Recognition of a Pseudomonadota cytoplasmic protein by a nanobody

A protein surface that mixes hydrocarbon with charge poses a double problem: a partner must cover the nonpolar groups while compensating the polar ones for the water they lose. The target here, a cytoplasmic protein from Pseudomonadota or possibly one domain of it, offers such a surface, with prolines and aliphatic side chains lying near glutamates and an arginine.

The target sequence is: MNAYRLVISRHGRLLGQFDSETPWAGDAIRDLLQRLPECDGYRTELFIAREERRLLESGPGGLKVLGREPLFQPLPITALLSGTAPEEPLA

The binder, a 117-residue nanobody, starts as: QLQLVESGGGLVQAGGSLRLSCTASGSVNEIGWFRQGPGKEREFVAYIYWPSGTAYYADSVKGRFTISRDNAKNTLYLQMNSLKSEDTAVYYCAAAVWSGGRLQQVWGKGTRVTVSS

This is the structural model for those sequences.
Amino acid sequence: MNAYRLVISRHGRLLGQFDSETPWAGDAIRDLLQRLPECDGYRTELFIAREERRLLESGPGGLKVLGREPLFQPLPITALLSGTAPEEPLA
Amino acid sequence: QLQLVESGGGLVQAGGSLRLSCTASGSVNEIGWFRQGPGKEREFVAYIYWPSGTAYYADSVKGRFTISRDNAKNTLYLQMNSLKSEDTAVYYCAAAVWSGGRLQQVWGKGTRVTVSS
């Protein structure tokens, strides 16, 4: 399960972030990126979490999940933009 | 139309070093490197937000790879040190660019890096 985070700044000021774990997160981020042009002062930073750290508690009934913490790492916006990436070359 | 041309790939022994280059024919918003090893999915390696030069790295290459740019030559570099067999891949230069009023991806054709034991 992938979680996405898009951090949005304008003219050097943090405006906020968009988080999504839905199946449509990639589509939403592509659309947002088209509406946040750098020439209007926007900067966007994209992160993905493919894994999470889980907080566990041992008890009489076994392990209990207390919470989860997505492990976000940077992802270039190129990874989500429309277009054709090269196919893997034959060996 | 923006073009990206990679060079510098080749055969190198484990523990060795190699420097990849990517020359862009025009301005880019961000630019970086992806790689795809045999039978593996394409993965992000490193990229630069071009206006500030801020660099970002995948955890698997931090401390071993360094991305840098030369504004005058419009060229991106990837210095790869302490190479391992798992670094064997086709390395692609890829960029985000505003063209025709839309933000689009552009890819190079790739350059092959083979790390031998």
């Amino acid at each position: 399960m992938n979680a996405y985070r898009l951090v949005i700044s304008r003219h050097g000021r943090l405006l906020g972030q968009f988080d999504s774990e839905t199946p449509w997160a990639g589509d939403a981020i592509r659309d947002l990126l088209q509406r946040l042009p750098e020439c209007d002062g926007y900067r966007t930073e994209l992160f993905i979490a493919r894994e999470e750290r889980r907080l566990l508690e041992s008890g009489p009934g076994g392990l209990k999940v207390l919470g989860r913490e997505p492990l976000f790492q940077p992802l270039p916006i190129t990874a989500l933009l429309s277009g054709t990436a090269p196919e893997e070359p034959l060996a | 139309q923006l073009q990206l041309v990679e060079s510098g790939g080749g055969l190198v022994q484990a523990g060795g070093s190699l420097r990849l280059s990517c020359t862009a024919s025009g301005s880019v918003n961000e630019i970086g490197w992806f790689r795809q090893g045999p039978g593996k999915e394409r993965e992000f390696v490193a990229y630069i937000y071009w206006p500030s030069g801020t660099a970002y790295y995948a955890d698997s290459v931090k401390g071993r790879f360094t991305i840098s740019r030369d504004n005058a030559k419009n060229t991106l570099y990837l210095q790869m040190n302490s190479l391992k067999s798992e670094d064997t891949a086709v390395y692609y230069c890829a960029a985000a660019v505003w063209s025709g009023g839309r933000l689009q991806q552009v890819w190079g054709k790739g350059t092959r890096v083979t790390v031998s034991s």

Every structure and binding effect described here is computed, not measured. Residues are numbered sequentially along each chain, without an antibody numbering scheme. Each step mutates the current lead, which is initially the starting design.

The first step is Y47W, at a binder tyrosine that rests on Leu75 and Pro76 in a target loop. Under this mutation, the interface is predicted to become much weaker. No reliable bound structure emerges, so it is only an inference that the larger indole fits poorly against the loop.

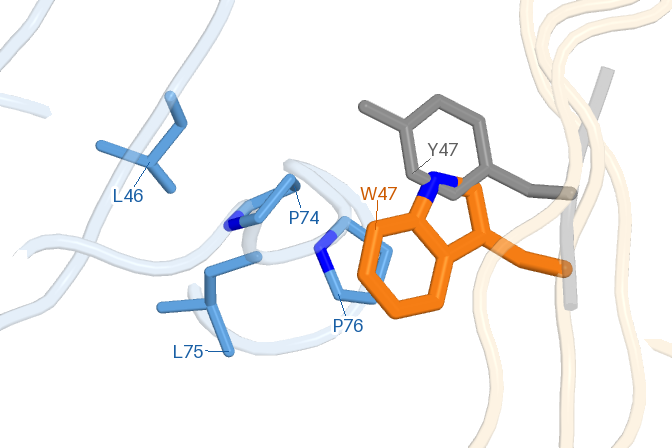
Y47W is shown with the old side chain in gray, the new one in orange, and target Leu46, Pro74, Leu75 and Pro76 in blue. Dashes in these pictures mark polar contacts in a single prediction; the text counts only contacts that most of the models share.

Q105D replaces a binder glutamine that hydrogen-bonds to the target backbone at helical Thr78 and Leu81 and lies against Leu81, Ser82 and Gly83. With it, the modelled hold on the target loosens sharply. The new contacts are uncertain, but a carboxylate would probably be costly to bury beside leucine and backbone carbonyls.

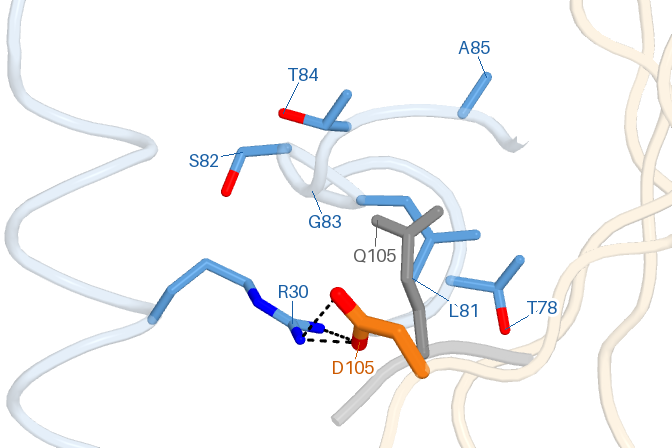
Q105D is shown with target Arg30, Thr78 and Leu81 through Ala85.

Binder Tyr56 hydrogen-bonds to Arg43 and Glu45 on a target strand and touches target Pro74. The predicted outcome of Y56E is a large loss of binding. The variant cannot be placed with confidence. Plausibly it misses the ring on Pro74 and is repelled by Glu45.

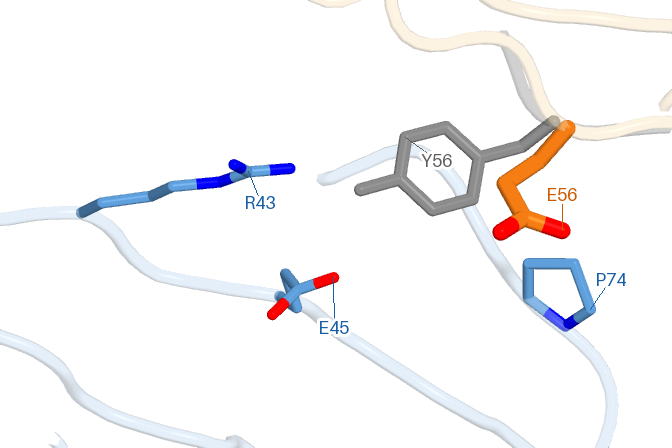
Y56E is overlaid on the earlier pose beside target Arg43, Glu45 and Pro74.

Y56S exchanges the same tyrosine for a small, neutral side chain. If it is engineered in, the target is expected to find the binder a far looser partner. Again no dependable pose results. Serine keeps a hydroxyl but presumably lacks the ring's reach and packing surface.

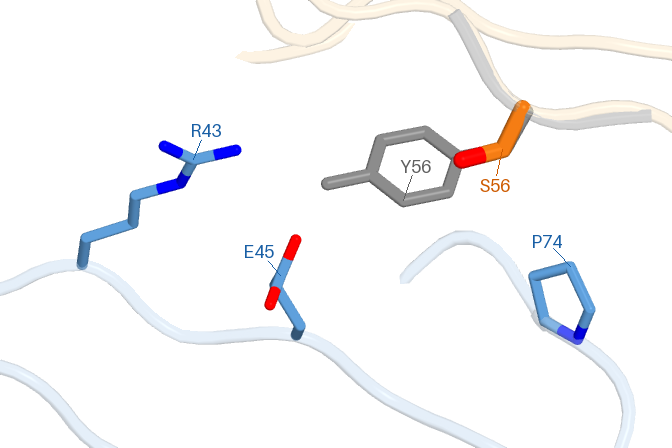
Y56S is shown with target Arg43, Glu45 and Pro74.

A95Y enlarges a binder alanine whose backbone hydrogen-bonds to target Thr78. Predicted binding deteriorates severely, and the geometry of the complex is left in doubt. Where the main chain approaches the target so closely, there may be no room for a ring.

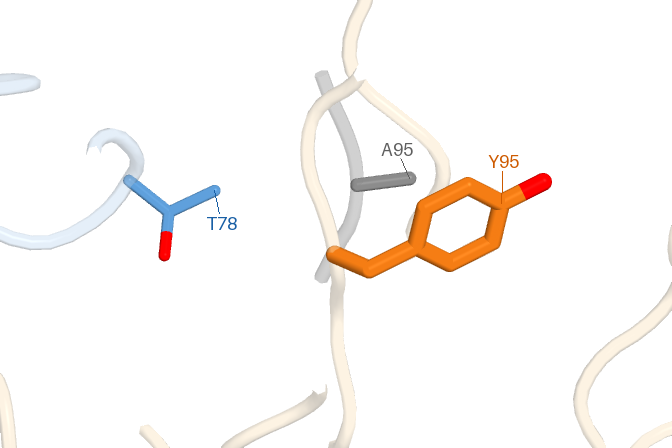
A95Y is shown beside target Thr78.

Q105A trims binder Gln105, removing the amide that bonds to the target backbone at Thr78 and Leu81. Once this variant is adopted, the binder is predicted to bind more tightly, and it becomes the current lead. Ala105 retains only the contact with Leu81, and binder Tyr49 stops packing against target Glu38. A methyl group probably suits the leucine while avoiding the cost of immobilizing and dehydrating glutamine.

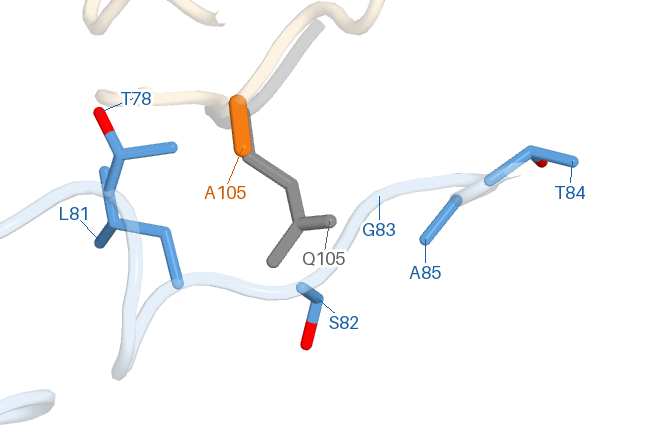
Q105A is shown with target Thr78 and Leu81 through Ala85.

With Ala105 carried forward, Y47L removes the binder ring that covers target Leu75 and Pro76. The computed interface becomes far weaker. Leu47 reaches only Pro76, while binder Phe34 loses target Ala79 and binder Tyr56 loses its bond to target Arg43. Taken with the tryptophan result, this suggests that the loop closely matches the size and shape of tyrosine.

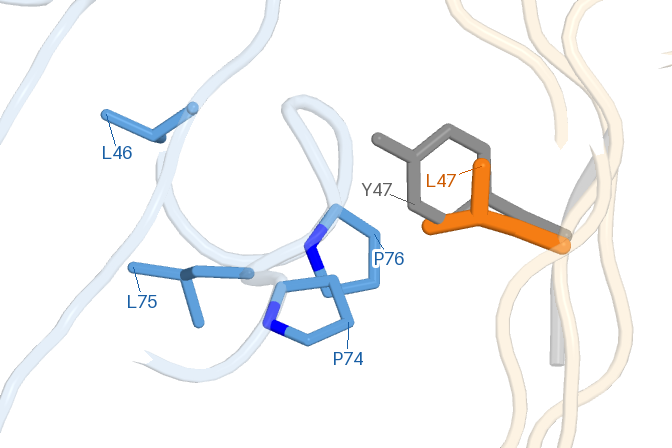
Y47L is shown with target Leu46, Pro74, Leu75 and Pro76.

L103F alters a binder leucine that nestles against the target's helical Leu33 and Leu81 and bonds through its backbone to Gln34. The predicted hold on the target loosens greatly. No trustworthy structure is available, though a broad, rigid ring may be unable to settle between the two leucines.

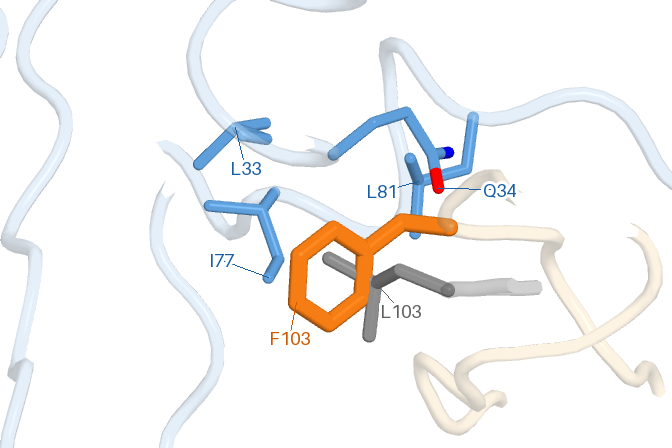
L103F is overlaid on the earlier pose among target Leu33, Gln34, Ile77 and Leu81.

In the current lead, binder Ala95 only grazes target Thr78. The computed outcome of A95N is a heavy loss of binding, with no well-defined complex. Since asparagine and tyrosine both fare badly, limited space is the likeliest explanation, even though alanine itself makes little contact.

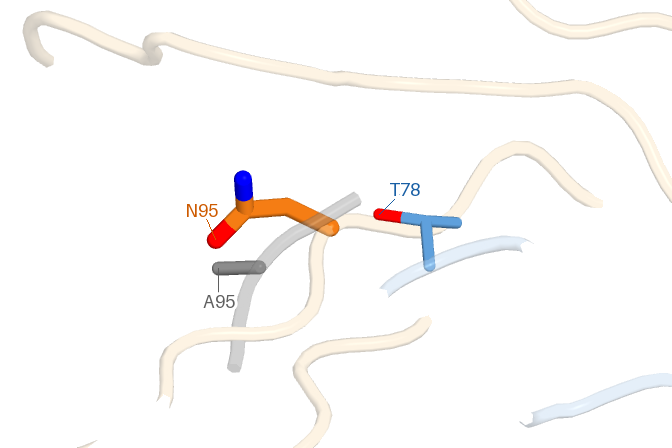
A95N is shown beside target Thr78.

E30S shortens a binder glutamate that lies along target Pro76 and Ile77 and hydrogen-bonds to the backbone of Ile77 and Thr78. The target is predicted to find this variant a looser partner. Ser30 merely brushes Ile77. Backbone amides at the start of a helix commonly welcome a carboxylate, and serine appears too short to substitute.

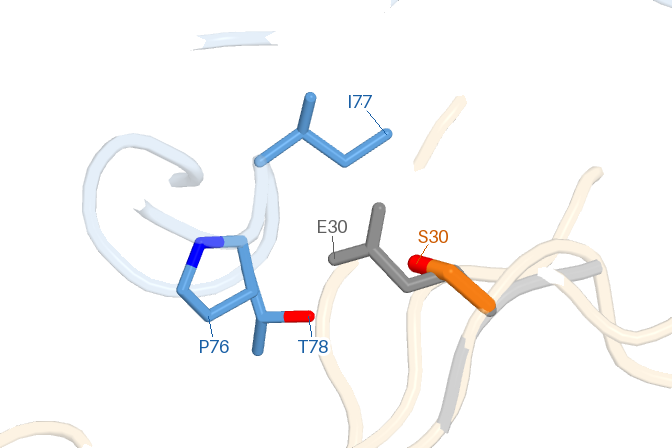
E30S is shown with target Pro76, Ile77 and Thr78.

Y56H puts an imidazole in place of the binder phenol that links target Arg43, Glu45 and Pro74. Modelled binding remains comparable, and the current lead keeps its tyrosine. His56 still lies on Pro74 but makes neither hydrogen bond, which suggests that the ring matters more than those particular bonds.

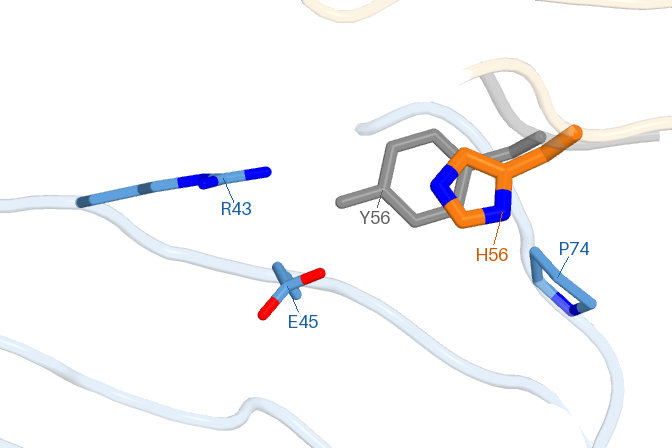
Y56H is shown with target Arg43, Glu45 and Pro74.

Y56F removes only the hydroxyl through which that tyrosine bonds to the target strand. This variant is predicted to bind more loosely. Phe56 keeps target Pro74 just as histidine does, so the contacts do not explain the difference. A ring with some polarity may be better suited to the charged neighbors.

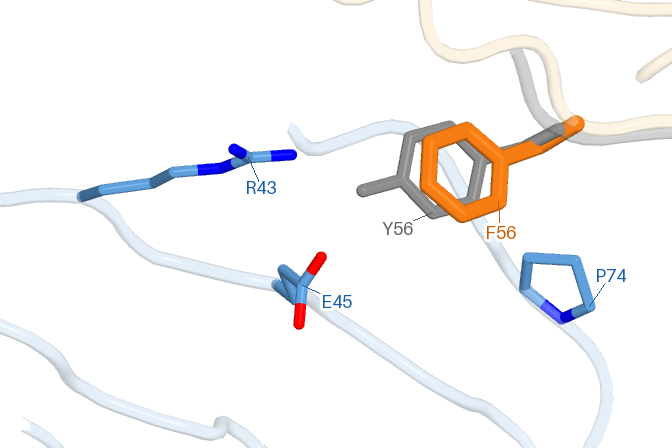
Y56F is shown with target Arg43, Glu45 and Pro74.

A105S adds a hydroxyl to the binder methyl group that meets target Leu81. Under this mutation, the interface is expected to become weaker. Ser105 makes only glancing contact with target Thr78 and Leu81 through Thr84. Smallness alone seems insufficient, as alanine outperforms every polar residue tried here.

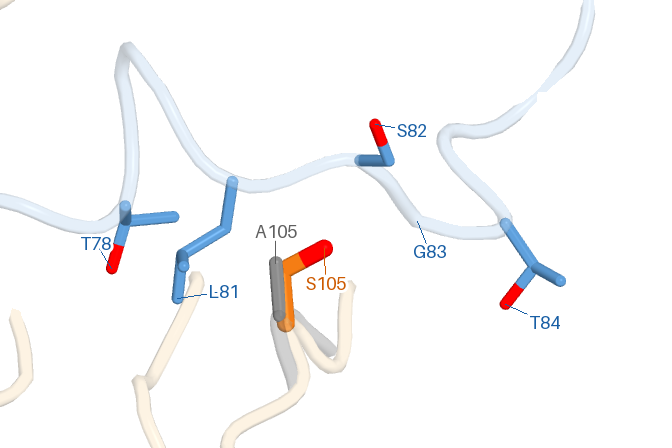
A105S is shown with target Thr78 and Leu81 through Thr84.

Y49E places a charge where binder Tyr49 hydrogen-bonds to target Glu38 and leans on Arg43. With it, the computed hold loosens markedly. Glu49 forms a salt bridge with Arg43 but sits close to target Glu45, and binder Tyr56 loses its own bond to Arg43. Repulsion and the missing ring probably outweigh the new ion pair.

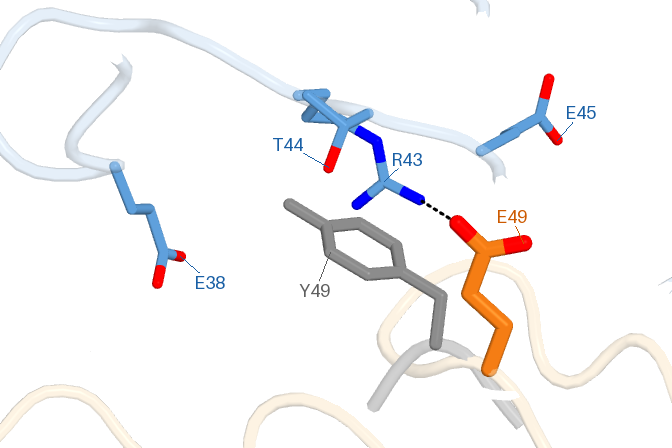
Y49E is shown with target Glu38, Arg43, Thr44 and Glu45.

E30I substitutes a branched hydrocarbon for the binder glutamate that bonds to the backbone of target Ile77 and Thr78. The predicted outcome is a large loss of binding, and no credible pose is found. Isoleucine may cover those backbone groups without satisfying them, which would explain why it costs more than serine.

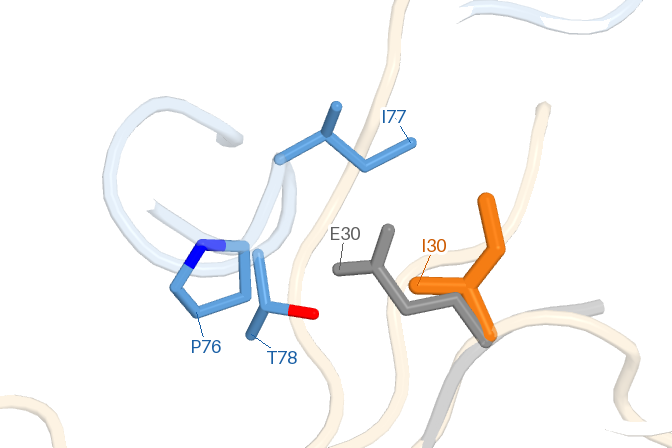
E30I is overlaid on the earlier pose beside target Pro76, Ile77 and Thr78.

Binder Pro51 makes marginal contact with Glu38 in a target loop. If P51I is introduced, the target is expected to find the binder a looser partner. Ile51 settles against target Arg43, which loses its packing with binder Tyr49 and its bond to binder Tyr56. Binder Asp59 also releases target Gln73. New contacts from binder Tyr47 to target Pro74 and Leu75, and from Tyr49 to target Glu45, apparently do not compensate.

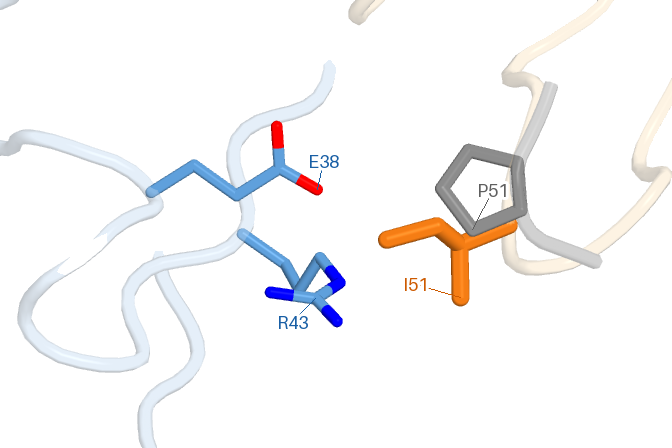
P51I is shown with target Glu38 and Arg43.

N29Y enlarges a binder asparagine that touches and hydrogen-bonds to target Glu38. Predicted binding improves, and the mutation joins Q105A in the current lead. Tyr29 lies against target Glu38 and Ile77 and bonds to both the backbone and side chain of Thr44, while binder Trp98 gains contact with target Leu36. The longer side chain likely helps by adding packing surface and delivering a hydroxyl to the strand.

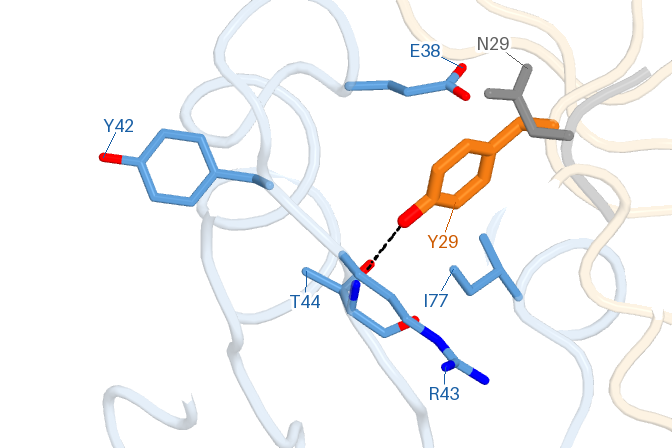
N29Y is shown with target Glu38, Tyr42, Arg43, Thr44 and Ile77.

L103I moves the branch point of the binder leucine that sits against target Leu33 and Leu81. The variant is predicted to bind about as before, and the current lead retains leucine. Ile103 preserves both contacts and the backbone bond to target Gln34, and also reaches Ile77. The site seems to accept either aliphatic shape at this size.

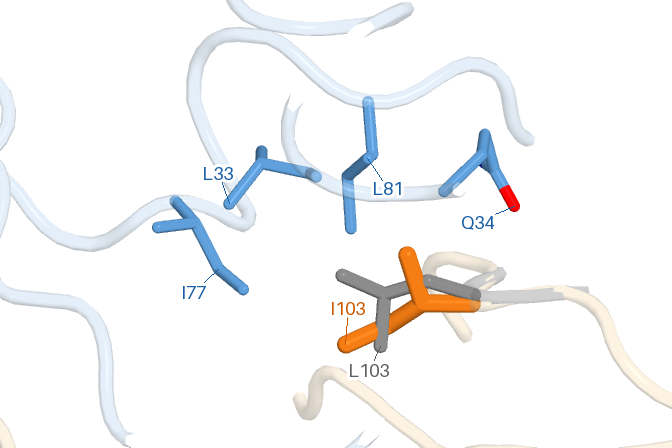
L103I is shown with target Leu33, Gln34, Ile77 and Leu81.

P51D puts a carboxylate in place of the binder proline that skims target Glu38. Under this mutation, the modelled interface becomes stronger, and the change is kept. Asp51 lies near the like charge of Glu38, so its own contacts do not explain the gain. Elsewhere, binder Glu30 gains bonds to the backbone and side chain of target Thr78, and binder Tyr49 gains one to the backbone of target Thr44. Binder Tyr29, Tyr56 and Leu103 lose contact with target Ile77, Arg43 and Leu33, respectively. Aspartate may let the binder settle in a way that neither proline nor isoleucine allows.

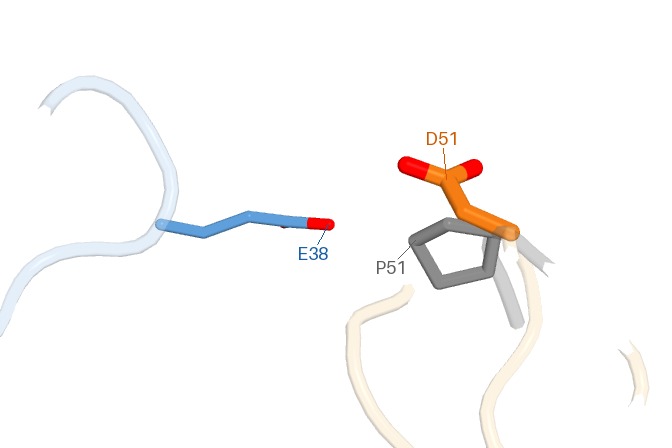
P51D is shown beside target Glu38.

The best design of the series is N29Y/P51D/Q105A, which has a confidently modelled interface and is predicted to bind far better than the start. Its sequence is: QLQLVESGGGLVQAGGSLRLSCTASGSVYEIGWFRQGPGKEREFVAYIYWDSGTAYYADSVKGRFTISRDNAKNTLYLQMNSLKSEDTAVYYCAAAVWSGGRLQAVWGKGTRVTVSS

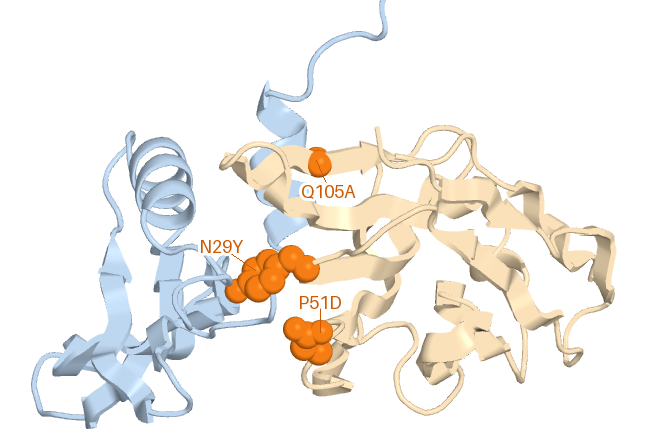
The whole complex is shown with the target in pale blue, the binder in pale orange and the N29Y/P51D/Q105A side chains as orange spheres.

For this target, the predictions favor a binder that surrounds the stretch from Pro74 to Ala79 with aromatic rings, supplied here by binder Phe34, Phe44, Tyr47 and a polar ring, tyrosine or histidine, at position 56. They favor glutamate at binder position 30 to meet the backbone of target Ile77 and Thr78, and tyrosines at 29 and 49 to bond to the target strand at Thr44. Against target Leu81 they prefer alanine at binder position 105 and leucine or isoleucine at 103. Binder Trp98 and Trp107 add further packing, although they, like the two phenylalanines, are not varied. Aspartate is preferred at binder position 51, probably for indirect reasons.

The predictions disfavor enlarging binder Ala95, a ring at 103, tryptophan or leucine at 47, serine or isoleucine at 30, and polar groups at 105. They also weigh heavily against trading the ring at 49 or 56 for a carboxylate near target Glu45, even when a salt bridge to Arg43 is on offer.